The target was a CRISPR-associated protein from Ignavibacteria, or possibly one domain of it. Its site comprised a helical face, an adjoining loop and strands, and part of another helix.

Target sequence: MQKFLINYTNHPSNKWSVEQTEDALQQWTGIIDFAFPVIEPEWNREELETTFNNFLEEVKEMMACEGRELESADFLVMGDFRYTYYTVNRLKEMGLLVFSHAGRRNVVETDNKTISQFKFIRFVEYF

Starting binder, a nanobody: QVQLQESGGGLVQAGGSLRLSCAASGNSSYFILMGWYRQAPGKEREFVAAINVDGIEYYADSVKGRFTISRDNAKNTVYLQMNSLKPEDTAVYYCASVGGSYWGQGTQVTVSS

Modelled complex:
Amino acid sequence: MQKFLINYTNHPSNKWSVEQTEDALQQWTGIIDFAFPVIEPEWNREELETTFNNFLEEVKEMMACEGRELESADFLVMGDFRYTYYTVNRLKEMGLLVFSHAGRRNVVETDNKTISQFKFIRFVEYF
Amino acid sequence: QVQLQESGGGLVQAGGSLRLSCAASGNSSYFILMGWYRQAPGKEREFVAAINVDGIEYYADSVKGRFTISRDNAKNTVYLQMNSLKPEDTAVYYCASVGGSYWGQGTQVTVSS
């Protein structure tokens, strides 16, 4: 089955490390970026639901224009904890595969500077 | 719509070289990430190499150091230079528009020992 990855994060795919992109290309034949929204502190369930429904409709429209079914998409979701939790649950209820990524963050301090480096390790399915 | 046309396949002895080309036409929004996949008989299609519009190259571990991908954005053409070919490189090679999941018809590469 040919599958797309819908990148619903604040990290557009053209900014991913070579390692992350190479790993993704072994699993998915397409990577499509959707910007992760800004979630306001005062939002509650209704605002999150509306935001998700709008996102899902945009994805469905894009897939339909390409002659593809929603089921041929897997999702990478990372961002605000409340909205990520809501979004992952909604997508999993629809039987779709949803991923995060795992990596190591190395912190190095030099000359009163703190340098934080992220190293991608793998994509991890939310279960 | 997008059309992808591969060329450059053929028969070559182990240790030899081939250069594949992929000409793309249609809506250029689908040409941001272009690449090659290959499929040997009885096996699943596997990633080989890809290149984005900014010239960043991506490779499968099995071809690193032997294959080089490049592109000519003015011609919407992607190339795969395959050196030090091995019998296990024998496959049909497919050009792909990764963002749109469009595929060419494939070109046969056969590496004899």

All structures and binding effects described here were computed, not measured. Numbering is sequential along each chain rather than by an antibody scheme.

## Candidate 1

The edits G99->A/S101->I changed two CDR3 residues at the margin of the interface: G99 grazed target F4 and I32, and S101 grazed target Q2, F4, T29 and R68. Predicted binding was essentially unchanged, and the starting design remained the current lead. I101 packed against target I32 and E66 and made a backbone hydrogen bond to R68, but binder L33 and Y37 lost contacts with target L25, perhaps cancelling the gain.

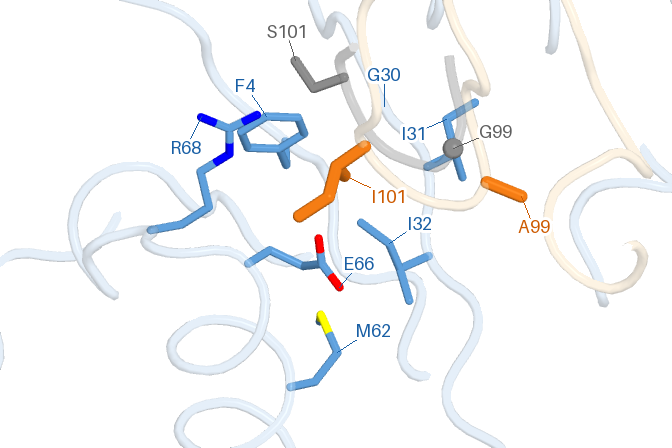
G99->A/S101->I near target I31, I32, E66 and R68, with old side chains gray, new ones orange and target residues blue. Only one of the repeated predictions is pictured each time, with dashes for its possible hydrogen bonds; the text follows the consensus of the predictions, so the two can differ.

## Candidate 2

Y58->L replaced a CDR2 tyrosine lying across target helix residues V18, T21, E22 and L25. The calculation strongly disfavored it, and it was dropped. No reliable pose emerged, but leucine probably could not cover the helix as the broad ring had.

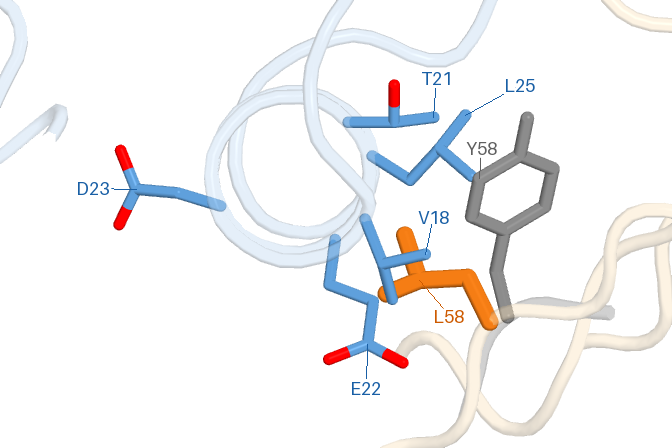
Y58->L laid onto the earlier pose, beside target V18, T21, E22 and L25.

## Candidate 3

I56->F/V98->P altered a CDR2 residue brushing target V18 and a CDR3 residue resting on target L25. The pair was predicted to bind far worse and was discarded. The pose was uncertain; either phenylalanine's bulk or proline's constrained backbone could have been responsible.

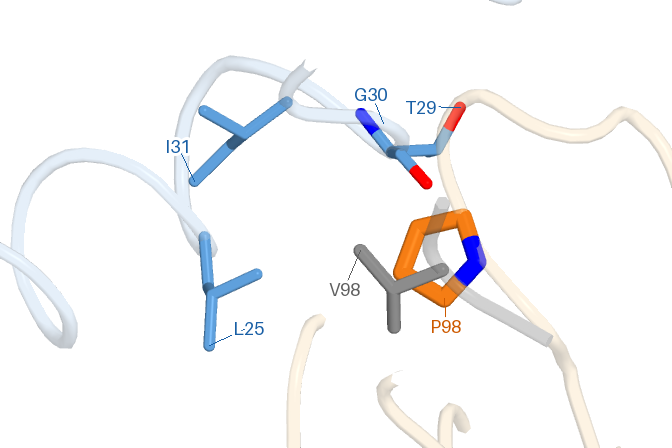
V98->P laid onto the earlier pose, near target L25, T29, G30 and I31.

## Candidate 4

In L33->T/Y59->F, the CDR1 leucine had touched target L25, and the CDR2 tyrosine's backbone had hydrogen-bonded to target E22. This candidate was heavily disfavored and set aside. It gave no dependable pose, and the effects of the two edits could not be separated.

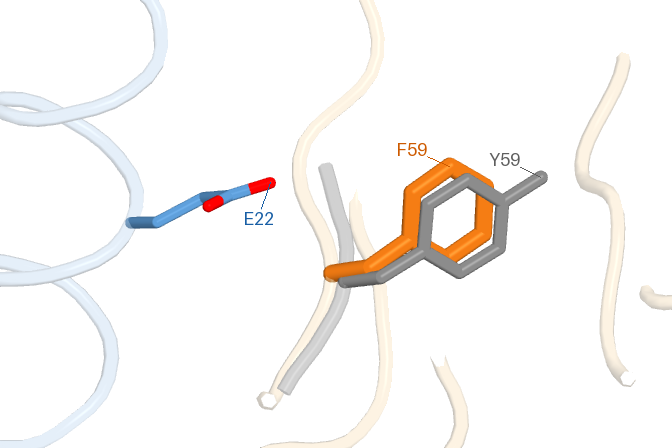
Y59->F beside target E22.

## Candidate 5

L33->T alone replaced the leucine next to target L25. It too was predicted to bind far worse and was rejected. Again the pose was unreliable, and this edit sufficed to explain candidate 4. Since candidate 1 had lost the same contact without net cost, the small, polar threonine may have disturbed the binder's own packing.

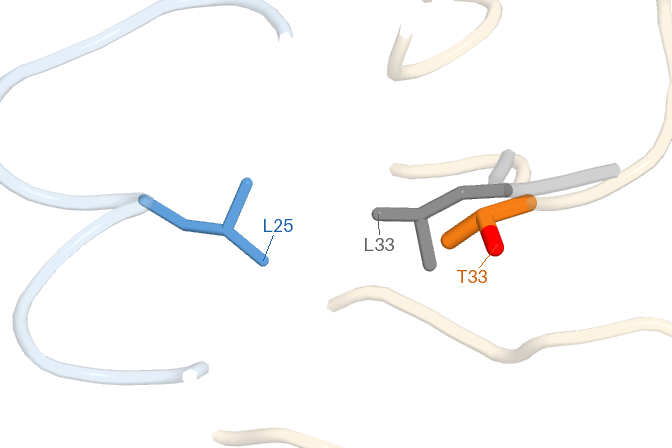
L33->T beside target L25.

## Candidate 6

I32->E put a charge at a binder CDR1 position with no consistent target contact. The candidate was predicted to bind better and became the current lead. E32 found no stable partner either, and binder L33 lost its packing against target L25, so the contacts did not explain the gain.

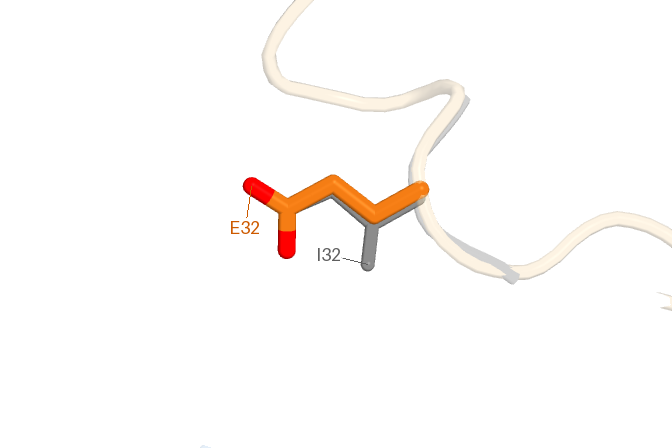
Binder I32->E, with no target residue close enough to draw.

## Candidate 7

Y58->M/S101->R replaced the ring, now against target V18, T21 and E22, and a serine now hydrogen-bonded to target E66. The calculation strongly disfavored the pair, and the current lead stood. M58 kept those neighbors, while R101 met target I32 and M62 and formed a salt bridge with E66. However, the pose shifted and binder K64 lost its salt bridge to target E22. Either edit might have caused this rearrangement.

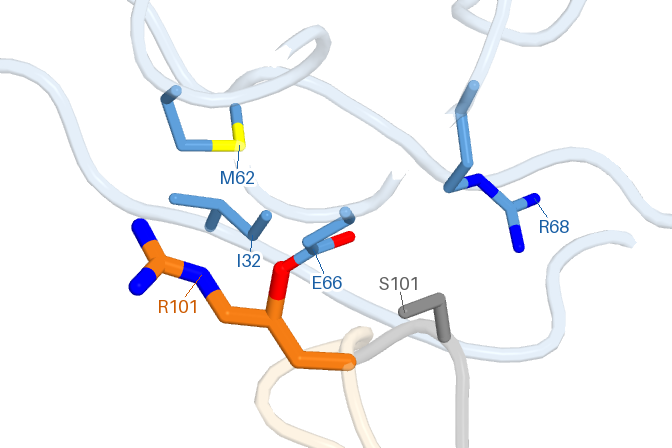
S101->R among target I32, M62, E66 and R68.

## Candidate 8

G99->N added a side chain where CDR3 skimmed target T29 through I32. Favored by the calculation, it joined E32 in the current lead. N99 only brushed target I31 and I32, but neighboring binder V98 gained packing against target L25 and I31 and a backbone-to-backbone hydrogen bond with I31. Asparagine may have steadied a loop shape suited to the target strand.

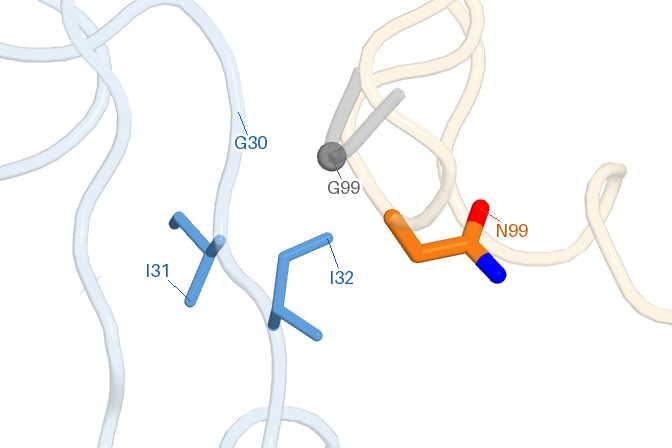
G99->N near target G30, I31 and I32.

## Candidate 9

E32->N/V98->H changed a glutamate that by now hydrogen-bonded to target N14, and the valine against target L25, G30 and I31. Predicted binding was far worse, so neither edit was kept. N32 had no lasting contact, and H98 lost valine's packing and backbone bond. The larger, more polar histidine probably fitted poorly, although its effect was not isolated.

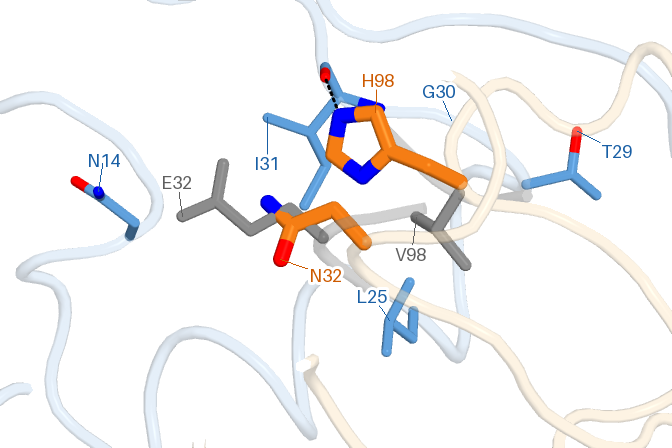
E32->N/V98->H with target N14, L25, G30 and I31.

## Candidate 10

Y59->R replaced the tyrosine whose backbone bonded to target E22. The calculation showed no clear preference, leaving the current lead in place. R59 merely grazed E22, forming no salt bridge despite the opposite charges. A new contact between binder R45 and target Q2 may have offset the lost bond.

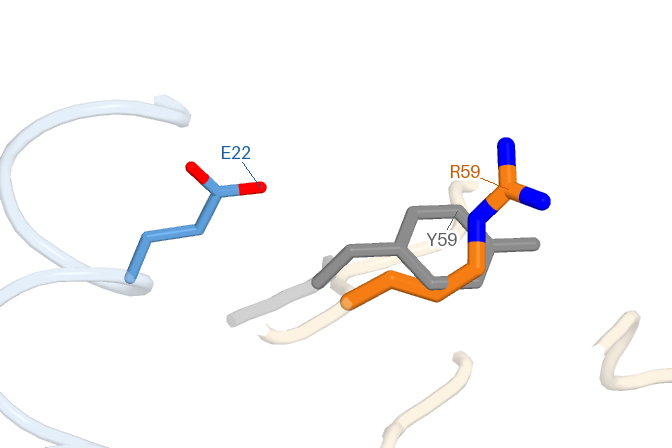
Y59->R beside target E22.

## Candidate 11

A50->V enlarged a CDR2 residue that scarcely reached target L25. It was predicted to bind worse and was not retained. V50 did pack against L25, so the contacts did not explain the loss, though its branched side chain may have crowded nearby binder residues.

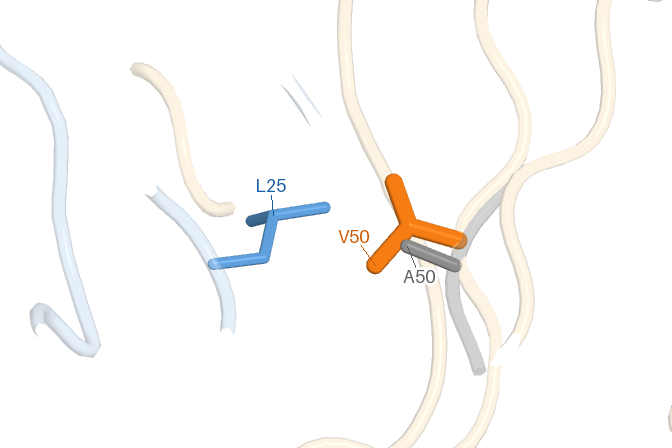
A50->V beside target L25.

## Candidate 12

Y59->F/S101->L changed the tyrosine bonded to target E22 and the serine now hydrogen-bonded to target R68. The calculation favored the pair, which entered the current lead. F59 kept its backbone bond. L101 kept a backbone bond to target R68 and nestled among F4, G30, I32 and R68, while binder E32 lost its bond to target N14. Covering this largely nonpolar patch probably helped.

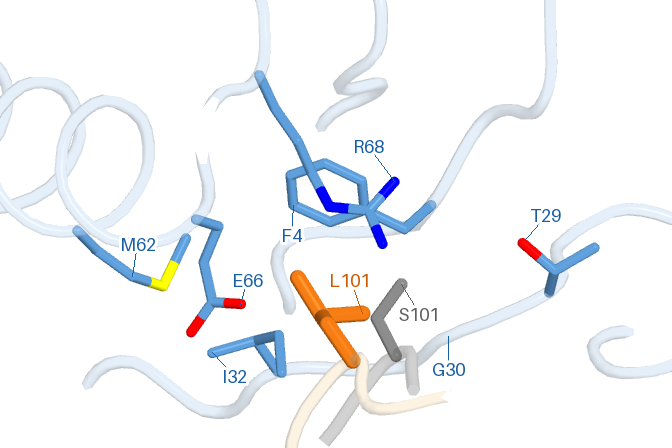
S101->L among target F4, G30, I32 and R68.

## Candidate 13

F59->Y restored the hydroxyl on the residue bonded to target E22. Predicted binding stayed about level, and the current lead kept F59. Tyrosine made the same backbone bond, so the hydroxyl seemed unimportant. This reversal pointed to S101->L as the source of the preceding gain.

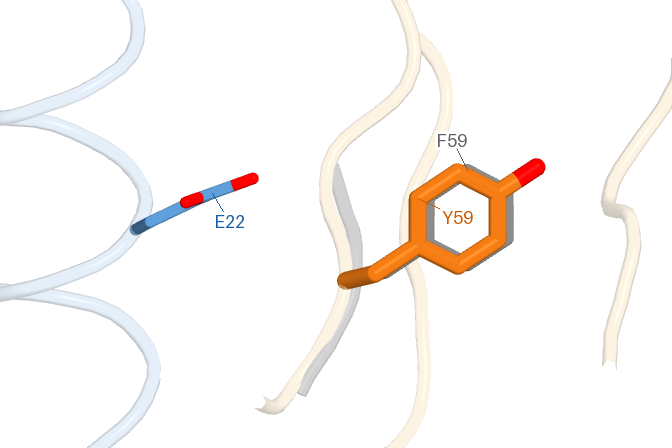
F59->Y beside target E22.

## Candidate 14

Y58->T shortened the side chain spanning target V18, T21, E22 and L25. The candidate was predicted to bind far worse and was dropped. It could not be placed reliably on the target, suggesting that a hydroxyl on a short side chain was no substitute for the ring.

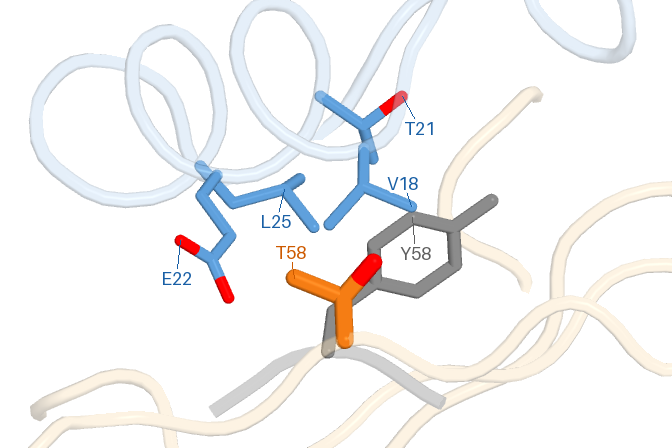
Y58->T with target V18, T21, E22 and L25.

## Candidate 15

I56->V trimmed one carbon from a residue in light contact with target V18. The calculation was indifferent, and I56 stayed. V56 touched V18 just as lightly, consistent with a peripheral position that buried little surface.

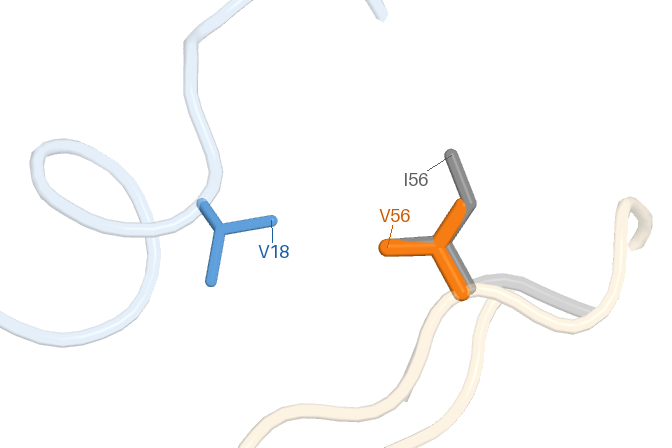
I56->V beside target V18.

## Candidate 16

Y58->R/G100->S replaced the ring on the target helix and a CDR3 glycine grazing target I32 and E66. The pair was strongly disfavored and discarded. R58 packed against only target T21 and E22, and S100 brushed target I32. Binder V98 also lost target L25, and binder L101 its bond to target R68. Poorer coverage of the helix was a plausible cause, though serine may have contributed.

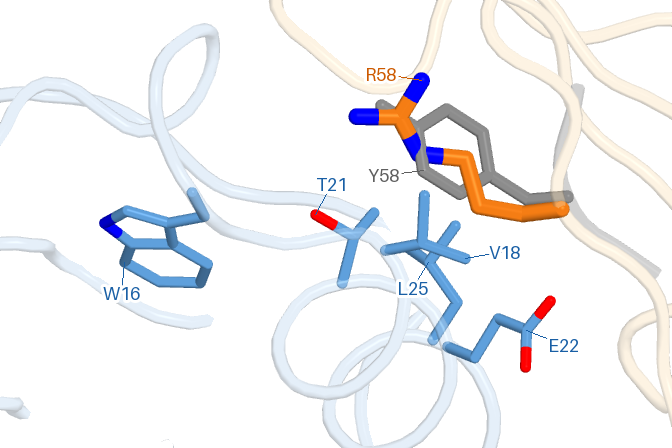
Y58->R with target W16, V18, T21, E22 and L25.

## Candidate 17

V98->I lengthened the valine lying against target L25, G30 and I31. It was predicted to bind about equally well, so V98 remained. I98 kept the backbone bond and its packing with L25 and G30, but no longer packed against I31, and binder Y58 lost target L25. A similar branched, nonpolar side chain apparently preserved enough of the fit.

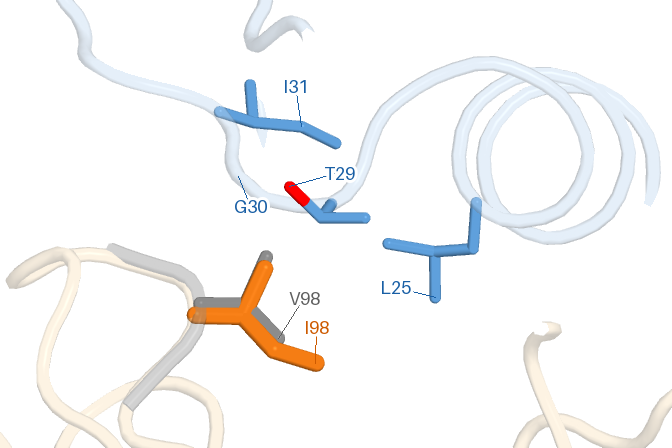
V98->I near target L25, T29, G30 and I31.

## Candidate 18

F59->H/G100->Q altered the residue bonded to target E22 and the glycine near target I32 and E66. The calculation disfavored the pair, and it was not kept. Both positions retained their contacts, but binder Y58 and V98 lost packing against target L25, and V98 against target I31. One or both edits may have loosened the interface indirectly.

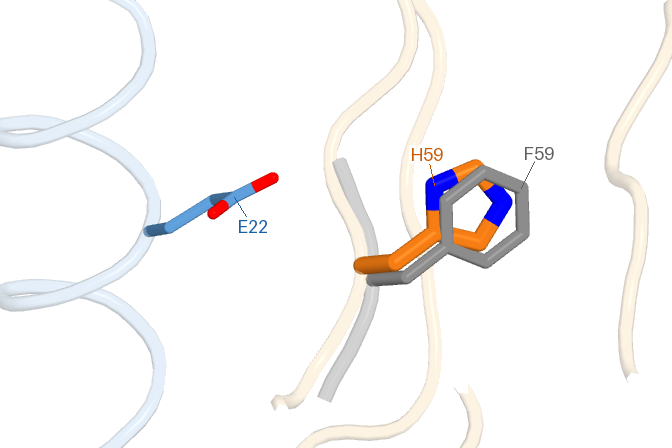
F59->H beside target E22.

## The resulting design

Candidate 12 was the best overall, carrying I32->E/Y59->F/G99->N/S101->L. It was predicted to bind far better than the start, with a confidently modelled interface.

Final sequence: QVQLQESGGGLVQAGGSLRLSCAASGNSSYFELMGWYRQAPGKEREFVAAINVDGIEYFADSVKGRFTISRDNAKNTVYLQMNSLKPEDTAVYYCASVNGLYWGQGTQVTVSS

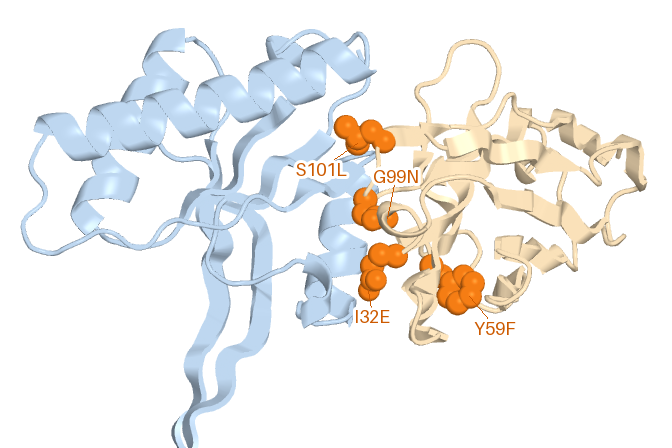
The final complex, with the target pale blue, the binder pale orange and side chains differing from the start as orange spheres.

The predictions favored a binder that covered both the target helix and the neighboring strands. On the helix, that meant tyrosine at binder position 58, with framework F47 against target L25 and Q26. At the strands, it meant valine or isoleucine at 98, backbone-bonded to target I31, and leucine at 101 against target F4, G30, I32 and R68. Binder Y37, R45 and W103 completed the interface around target W28, T29 and Q2.

Glutamate at binder position 32 and asparagine at 99 were favored despite little direct contact, while position 59 tolerated tyrosine, phenylalanine or arginine. The calculations argued against replacing binder Y58, placing threonine at 33 or enlarging A50 to valine. Less certainly, because they appeared only in paired edits, proline or histidine at 98 and serine or glutamine at 100 were also choices to avoid.